The target is a DUF559 domain-containing protein from the Terrabacteria group.

Target sequence: MRRKQNTPTARTMRHDPTNSEEVLWERLRNRKVAGLKFRRQHTIDRFIVDFFCAEAHLVIEVDGLIHDEPNADAERQEILETLGLRVLRFTNEQILKSLKDVVDQITQSTTPPPE

Starting nanobody, numbered sequentially along its chain: QVQLAESGGGLVQPGGSLRLSCSASGGTDDILIMGWYRQAPGKQRELVASIAIGYGGRTNYADSVKGRFTISRDNVEKRVYLEMNNLKPEDTAVYYCNALGESGSYWGQGTQVTVSS

Modelled complex:
Amino acid sequence: MRRKQNTPTARTMRHDPTNSEEVLWERLRNRKVAGLKFRRQHTIDRFIVDFFCAEAHLVIEVDGLIHDEPNADAERQEILETLGLRVLRFTNEQILKSLKDVVDQITQSTTPPPE
Amino acid sequence: QVQLAESGGGLVQPGGSLRLSCSASGGTDDILIMGWYRQAPGKQRELVASIAIGYGGRTNYADSVKGRFTISRDNVEKRVYLEMNNLKPEDTAVYYCNALGESGSYWGQGTQVTVSS
Repeated sequence: MRRKQNTPTARTMRHDPTNSEEVLWERLRNRKVAGLKFRRQHTIDRFIVDFFCAEAHLVIEVDGLIHDEPNADAERQEILETLGLRVLRFTNEQILKSLKDVVDQITQSTTPPPE
Repeated sequence: QVQLAESGGGLVQPGGSLRLSCSASGGTDDILIMGWYRQAPGKQRELVASIAIGYGGRTNYADSVKGRFTISRDNVEKRVYLEMNNLKPEDTAVYYCNALGESGSYWGQGTQVTVSS
């Protein structure tokens, strides 16, 4: 168990989601993407997803490197897709080094396809 | 807990039409998406159509029903409809209403739709 420092440590405040998730959240919050409301850490079924836009039926997951469980991730994605949700996954590196491309892909996924 | 009540299922001939209705009541969870799923015997439950409850009401349809089915909601925002036109035998299934809220997912009991000569 982590040390009882009582001061929020950099590790506690910076757990992996703090770096890349926070960077992406700043681009998604306040309806900055297509005027759409994104939610953070939202519960869907038995899962807590990193970001969720109900209006676009879109889930965004930031993959953690140490928690890649291929079978569990595939089952999670299948369940979310069975609920009619599209799932986009980005690595921490994509978010930190290619944020514009990440936001462009998200924006494209919120746009209905042409007839 | 949010409770869902479905109606409108039945027996219909190929090429016919049905309209399903689902209402959500009870509970304190804010509903974000409502939709219809179906399950035929021996098959997995699959999405038919869903609609976001927020402004704009964006919809999502399974490819197999596009152009034939239309999901809509009334101005109360906690009731949705599925207009099913040009029904085919492969549309035969139990149809379930689903509501996705801020804190949970809720399912109706299902209504049978049978498309048969």

All structures and effects described here come from a prediction model rather than measurement, and may not reflect real binding.

Round 1 makes two swaps in the nanobody, Ile33Trp in CDR1 and Arg58Thr in CDR2, and scores far below the starting design, which remains the reference. There, Ile33 rests against the target's Ala54 and His57, while Arg58 lies along target Glu55 and hydrogen-bonds to the backbone of Thr110. The variant has no reliable pose. Tryptophan may be too bulky, but the two effects cannot be separated.

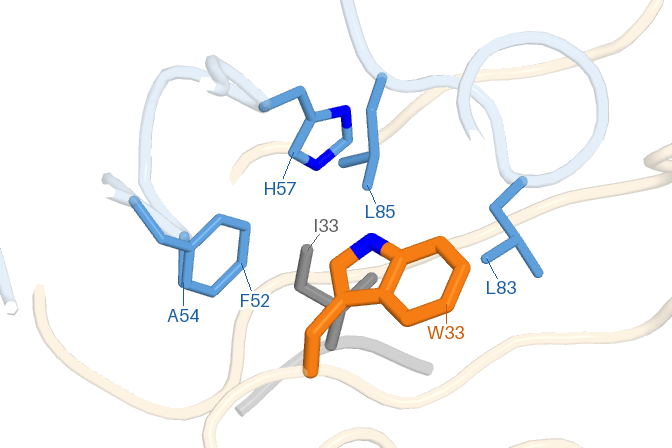
Ile33Trp near target Ala54, His57 and Leu85, with the old side chain gray, the new one orange and target residues blue. These views use one predicted model apiece and draw its polar contacts as dashes; the text goes by what most predictions agree on, which may be fewer bonds.

Round 2 tries Arg58Lys alone, giving a poorer predicted binder. Lysine keeps the charge, yet the model no longer places the nanobody with confidence. Positive charge alone apparently cannot replace arginine's contacts with target Glu55 and Thr110.

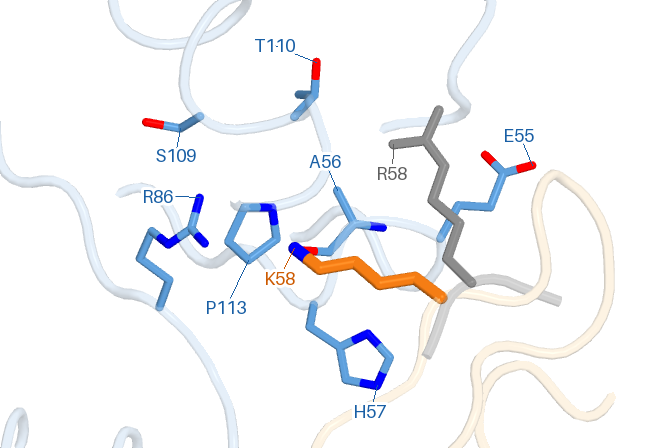
Arg58Lys with target Glu55, His57 and Thr110.

Round 3 pairs Ser50Ala in CDR2 with Ser105Ile in CDR3. Together they are predicted to boost binding greatly, and this design becomes the reference. Ser105 had no steady partner, whereas isoleucine packs against the target's Asp45 and helical Leu83, plausibly burying greasy surface. Ala50 gives up serine's hydrogen bond to target His57 and only grazes it, and the binder's Leu100 loses contact with target Ile44. Neither swap can take the credit yet.

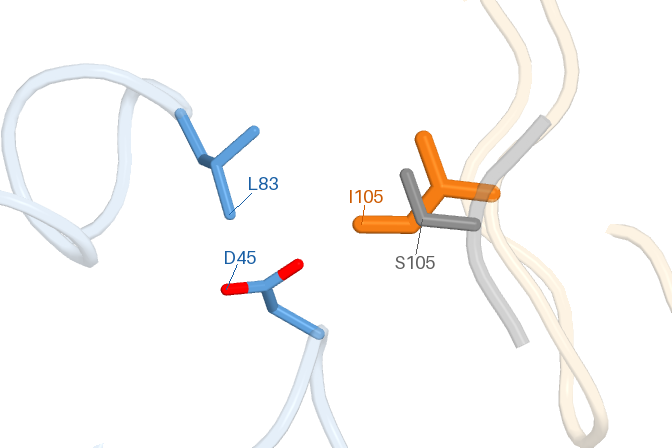
Ser105Ile with target Asp45 and Leu83.

In round 4, Arg58Lys joins Glu102Ala and Ile105Pro in CDR3, and the design is expected to be a much weaker binder. No dependable pose emerges. Alanine cannot form Glu102's salt bridge with target Arg39, and proline replaces the new isoleucine while constraining the backbone. Lysine removes an arginine that now reaches target Leu36, Glu55, Ala56, His57, Thr110 and Pro112. Any of these could contribute.

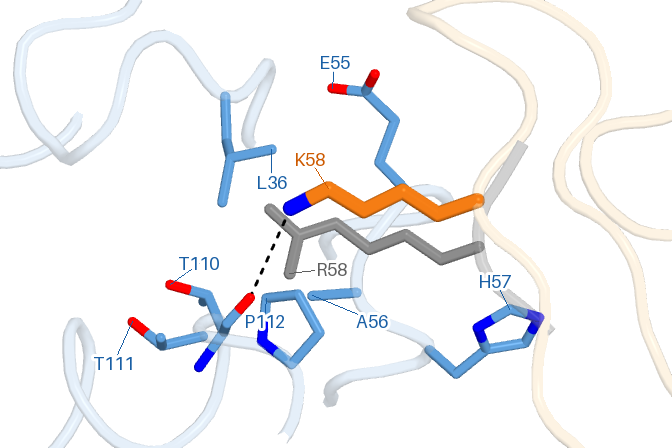
Arg58Lys with target Leu36, Glu55, Thr110 and Pro112.

Round 5 combines Ile51Ala, Tyr55Phe and Arg58Thr, all in CDR2, and scores level with the reference, which stays. Residue 51 only brushes target His57 either way, and Phe55 loses the backbone hydrogen bond that Tyr55 made to target Glu55. Thr58 gives up arginine's long reach but hydrogen-bonds to Glu55's backbone and keeps its own backbone bond to His57. Arginine is therefore dispensable, at least in this combination.

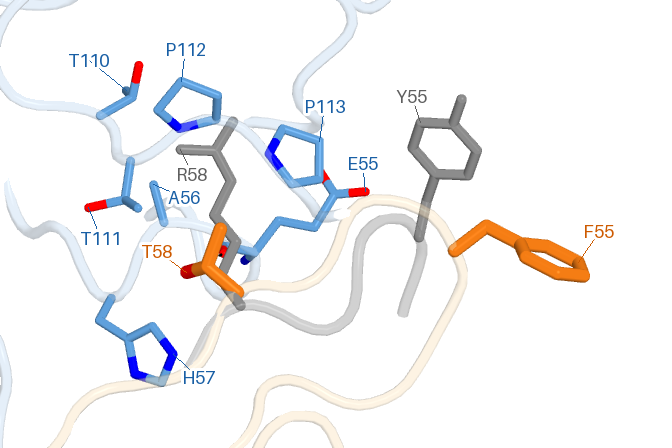
Arg58Thr and Tyr55Phe with target Glu55, Ala56 and His57.

Gly101Arg, the CDR3 swap of round 6, leaves predicted binding about the same and is not kept. Glycine only skims target His42, and arginine finds no lasting partner, so the added side chain seems to contribute little.

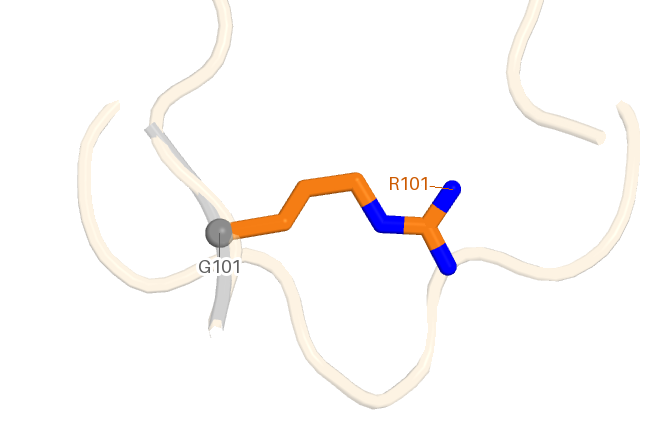
Gly101Arg, with no target residue close enough to be drawn.

Round 7 tests Ile33His with Arg58Thr, producing a far poorer predicted binder with no trustworthy pose. Since Thr58 was tolerated in round 5, albeit with other swaps, suspicion falls on residue 33. Isoleucine may fit against target Ala54 and His57 in a way that neither histidine's nor tryptophan's flat ring can match.

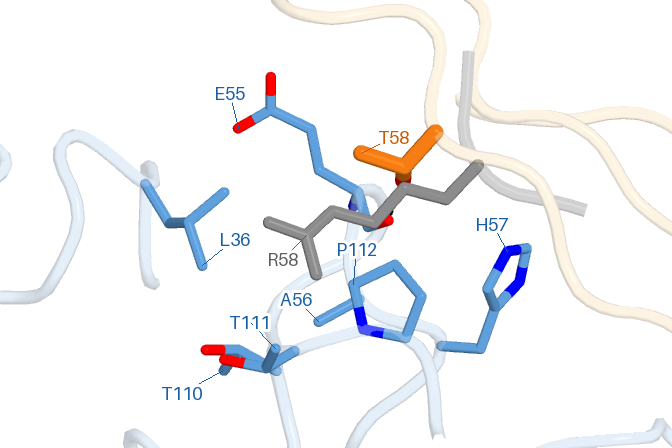
Arg58Thr with target Glu55, His57, Thr110 and Pro112.

Round 8 brings Leu32Phe in CDR1, Arg58Asp and Glu102Pro, and scores far below the reference. The pose becomes uncertain. Phenylalanine enlarges a residue that sits against target Arg39 and Ala54, aspartate puts a negative charge near target Glu55, and proline removes the salt bridge to Arg39. All three are plausible causes.

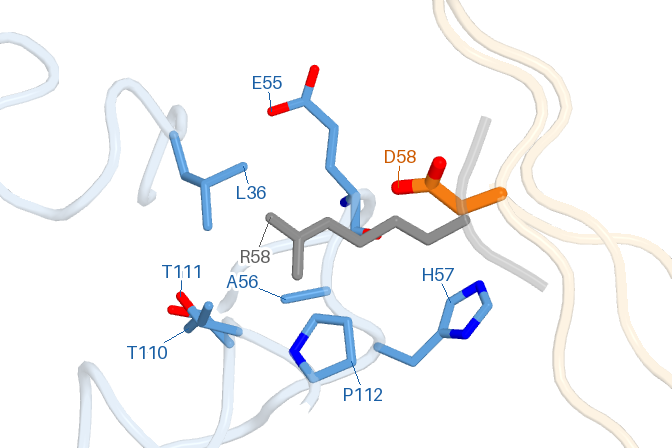
Arg58Asp with target Glu55, His57 and Thr110.

Ala50Arg and Glu102Asp, in round 9, are predicted to diminish binding sharply, and the model cannot settle on a complex. Arginine may not fit where alanine lightly meets target His57. Aspartate keeps the charge that pairs with target Arg39 but shortens its reach. This round cannot tell the two apart.

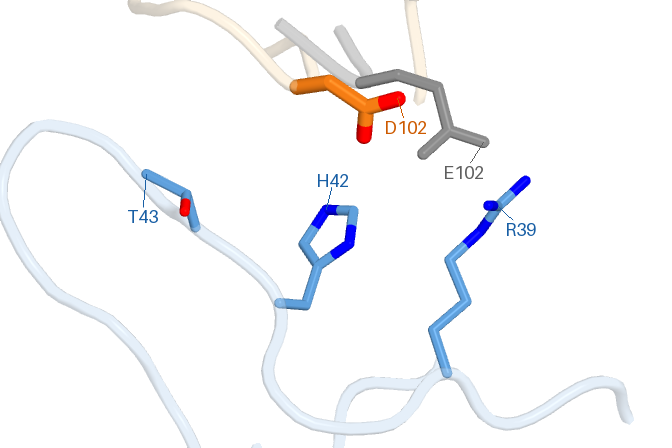
Glu102Asp with target Arg39, His42 and Thr43.

Round 10 makes the single swap Ala50Leu, which is expected to give a weaker binder. Leucine touches more of the target than alanine does, pressing against His57 and Gly84, yet the added contact does not pay. Together with the arginine result, this suggests limited room at position 50.

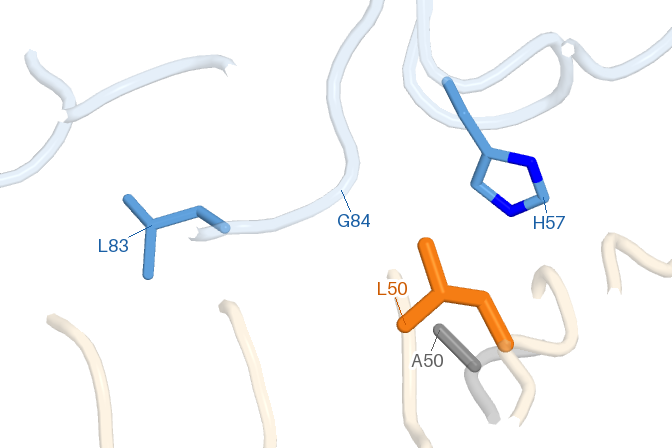
Ala50Leu with target His57, Leu83 and Gly84.

With Tyr55Gly in round 11, the design is a better predicted binder and takes over as the reference. The contacts do not explain this, since tyrosine's backbone hydrogen bond to target Glu55 gives way to a faint touch. Glycine may let CDR2 adopt a shape that is harder to reach with tyrosine or phenylalanine.

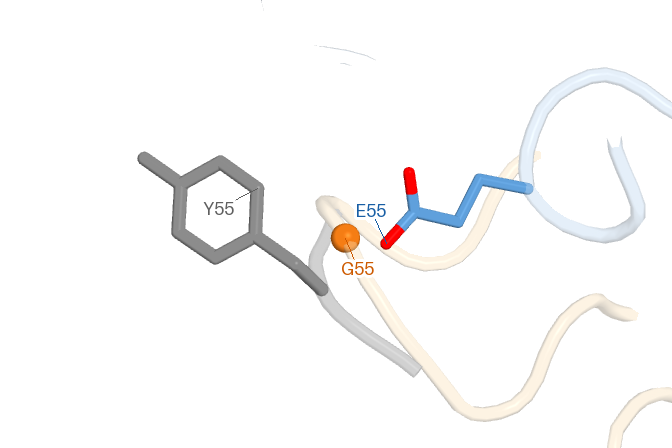
Tyr55Gly with target Glu55.

Round 12 applies Ile105Ser and scores below the reference. The packing against target Asp45 and Leu83 disappears. The binder's Leu32 gains contact with target Phe52, and its Leu100 regains Ile44, but these evidently do not compensate. This reversal isolates one swap from round 3 and shows that Ile105 contributes in its own right.

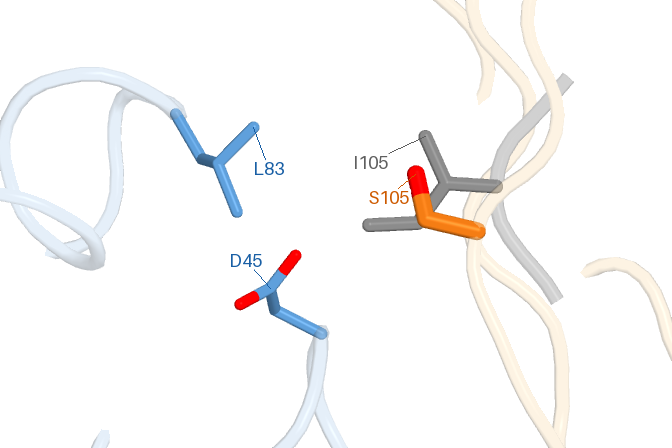
Ile105Ser with target Asp45 and Leu83.

Round 13 introduces Ile53Phe and Arg58Ile in CDR2 with Leu100Met in CDR3. The result is expected to be a stronger binder, and all three carry forward into the new reference. Residue 53 has no steady target contact before or after. Ile58 loses arginine's contacts with target Thr110 and Pro112, but keeps the backbone hydrogen bond to His57 and packs against that residue. At position 100, contact shifts from target Phe52 to Leu83 and Leu85, a nonpolar surface that may suit flexible methionine. The individual contributions are unresolved.

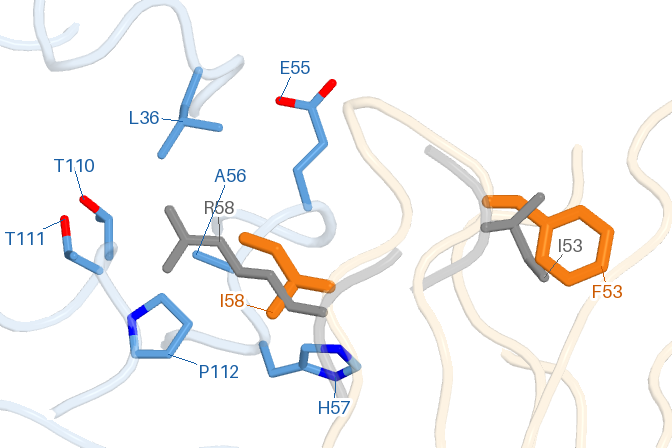
Arg58Ile and Ile53Phe with target Glu55, Ala56 and His57.

Round 14 tries Glu102Asp on its own. It scores on a par with the reference, so glutamate stays. Aspartate preserves the salt bridge to target Arg39 while losing the packing against it, and the binder's framework Asn60 loses its packing against target His57. Charge seems to matter more than length here, which points to Ala50Arg as the likelier problem in round 9.

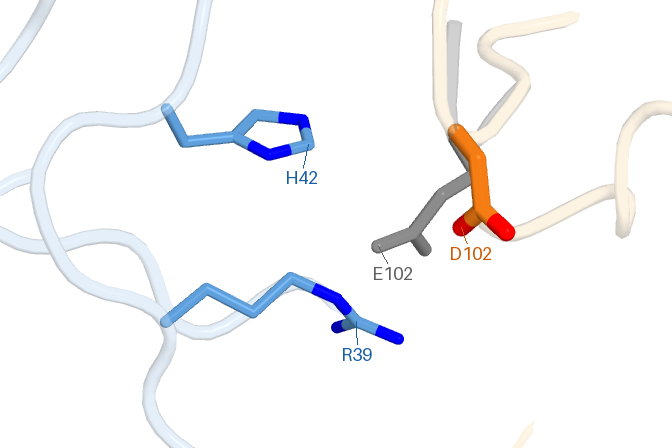
Glu102Asp with target Arg39 and His42.

Leu32Tyr, Ile33Trp and the CDR2 swap Ala52Arg make up round 15, yielding a much poorer predicted binder without a credible pose. Leu32 and Ile33 share target Ala54 and flank it at Arg39 and His57, while Ala52 lies against target Glu55. Arginine could in principle pair with that glutamate, but enlarging all three residues probably crowds the interface.

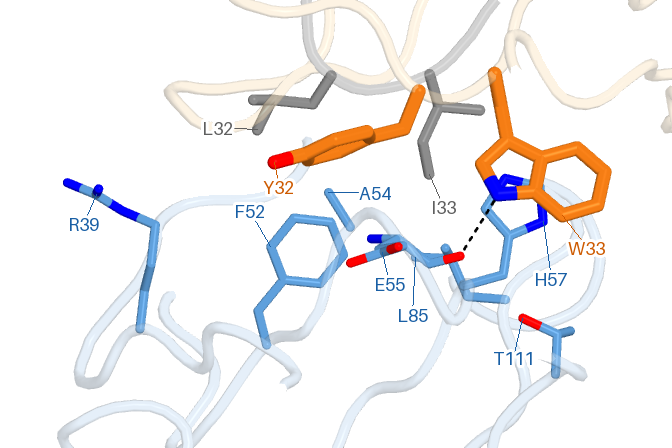
Ile33Trp and Leu32Tyr with target Arg39, Phe52, Ala54 and His57.

Round 16 combines Met100Leu with Ile105Ser and is predicted to diminish binding substantially. Leu100 moves from methionine's partners, target Leu83 and Leu85, back to Ile44 and Phe52. Ile105, which in this reference packs against target Ile44 and Asp45, gives way to a serine that hardly reaches Asp45. A contact gained between the binder's framework Trp107 and target Leu83 does not make up for it. The drop exceeds that of Ile105Ser alone in round 12, hinting that Met100 helps too, although the references differ.

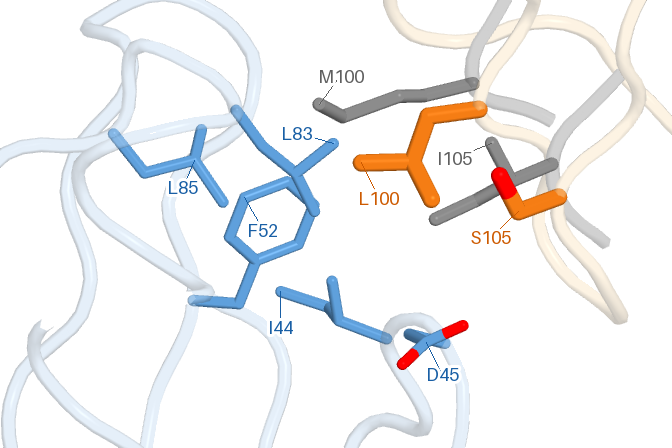
Met100Leu and Ile105Ser with target Ile44, Asp45, Phe52, Leu83 and Leu85.

In round 17, the design carrying Leu32Arg, Ile58Tyr and Ser103Thr scores far below the reference, and its placement is unreliable. Ser103, in CDR3, has no steady target contact to lose. More likely causes are the positive charge brought beside target Arg39 where leucine had packed, and the large ring replacing Ile58 against target His57.

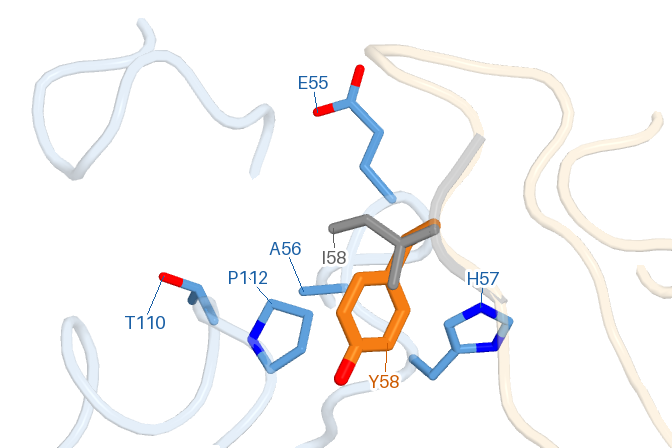
Ile58Tyr, with the variant laid onto the earlier design's pose, near target Glu55, His57 and Thr110.

Round 18 pairs Leu32Lys with Ser103Gly and is expected to give a far weaker binder, again with no convincing pose. Lysine trades leucine's nonpolar contact with target Arg39 and Ala54 for possible charge repulsion, though glycine could also loosen CDR3. Every replacement of Leu32, aromatic or basic, has accompanied a large drop, but none was tested alone.

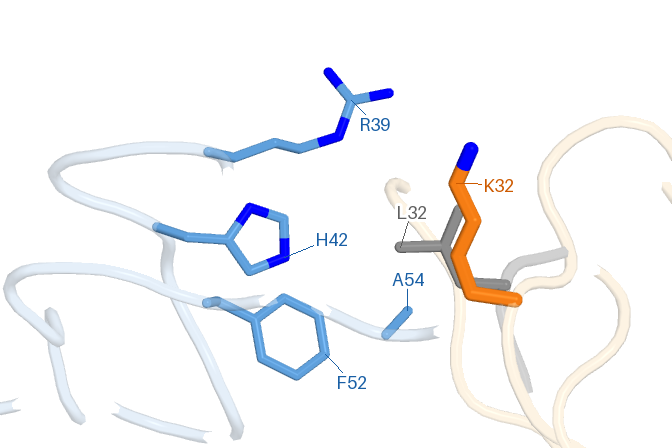
Leu32Lys with target Arg39, His42, Phe52 and Ala54.

The best design comes from round 13 and carries Ser50Ala, Ile53Phe, Tyr55Gly, Arg58Ile, Leu100Met and Ser105Ile. It is a far better predicted binder than the start, with a confidently modelled interface.

Final sequence: QVQLAESGGGLVQPGGSLRLSCSASGGTDDILIMGWYRQAPGKQRELVAAIAFGGGGITNYADSVKGRFTISRDNVEKRVYLEMNNLKPEDTAVYYCNAMGESGIYWGQGTQVTVSS

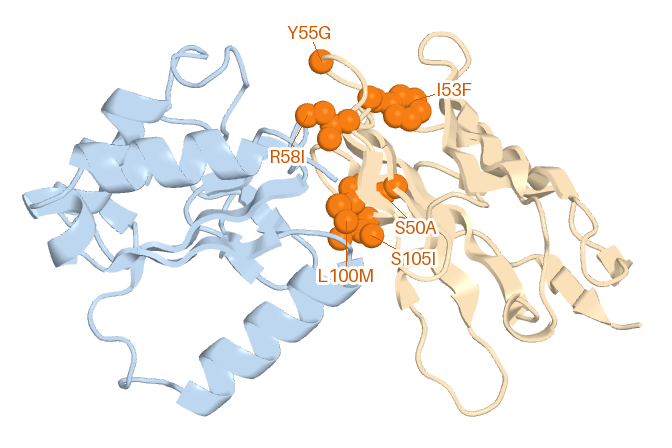
The whole final complex, with the target pale blue, the binder pale orange and side chains that differ from the start as orange spheres.

Against this target, the predictions favor well-fitted aliphatic side chains supported by a few polar contacts. In CDR3, they favor Ile105 against target Ile44 and Asp45, probably Met100 against Leu83 and Leu85, and an acid of either length at 102 to pair with Arg39. In CDR1, Leu32 and Ile33 cover target Arg39, Ala54 and His57.

In CDR2, they favor small residues: alanine at 50, glycine at 55 and the original alanine at 52. In the final model, the latter two meet target Glu55, with Gly55 making a backbone hydrogen bond. Position 58 accepts arginine, threonine or isoleucine, each able to hydrogen-bond through its backbone to target His57. The untested framework residues Tyr37 and Asn60 anchor the backbone of target Leu83 and Gly84.

The predictions argue against leucine at 50, lysine at 58 and serine at 105. On the less direct evidence of combined swaps, they also discourage rings at 32 and 33, positive charge at 32 or 50, and removing the acid at 102.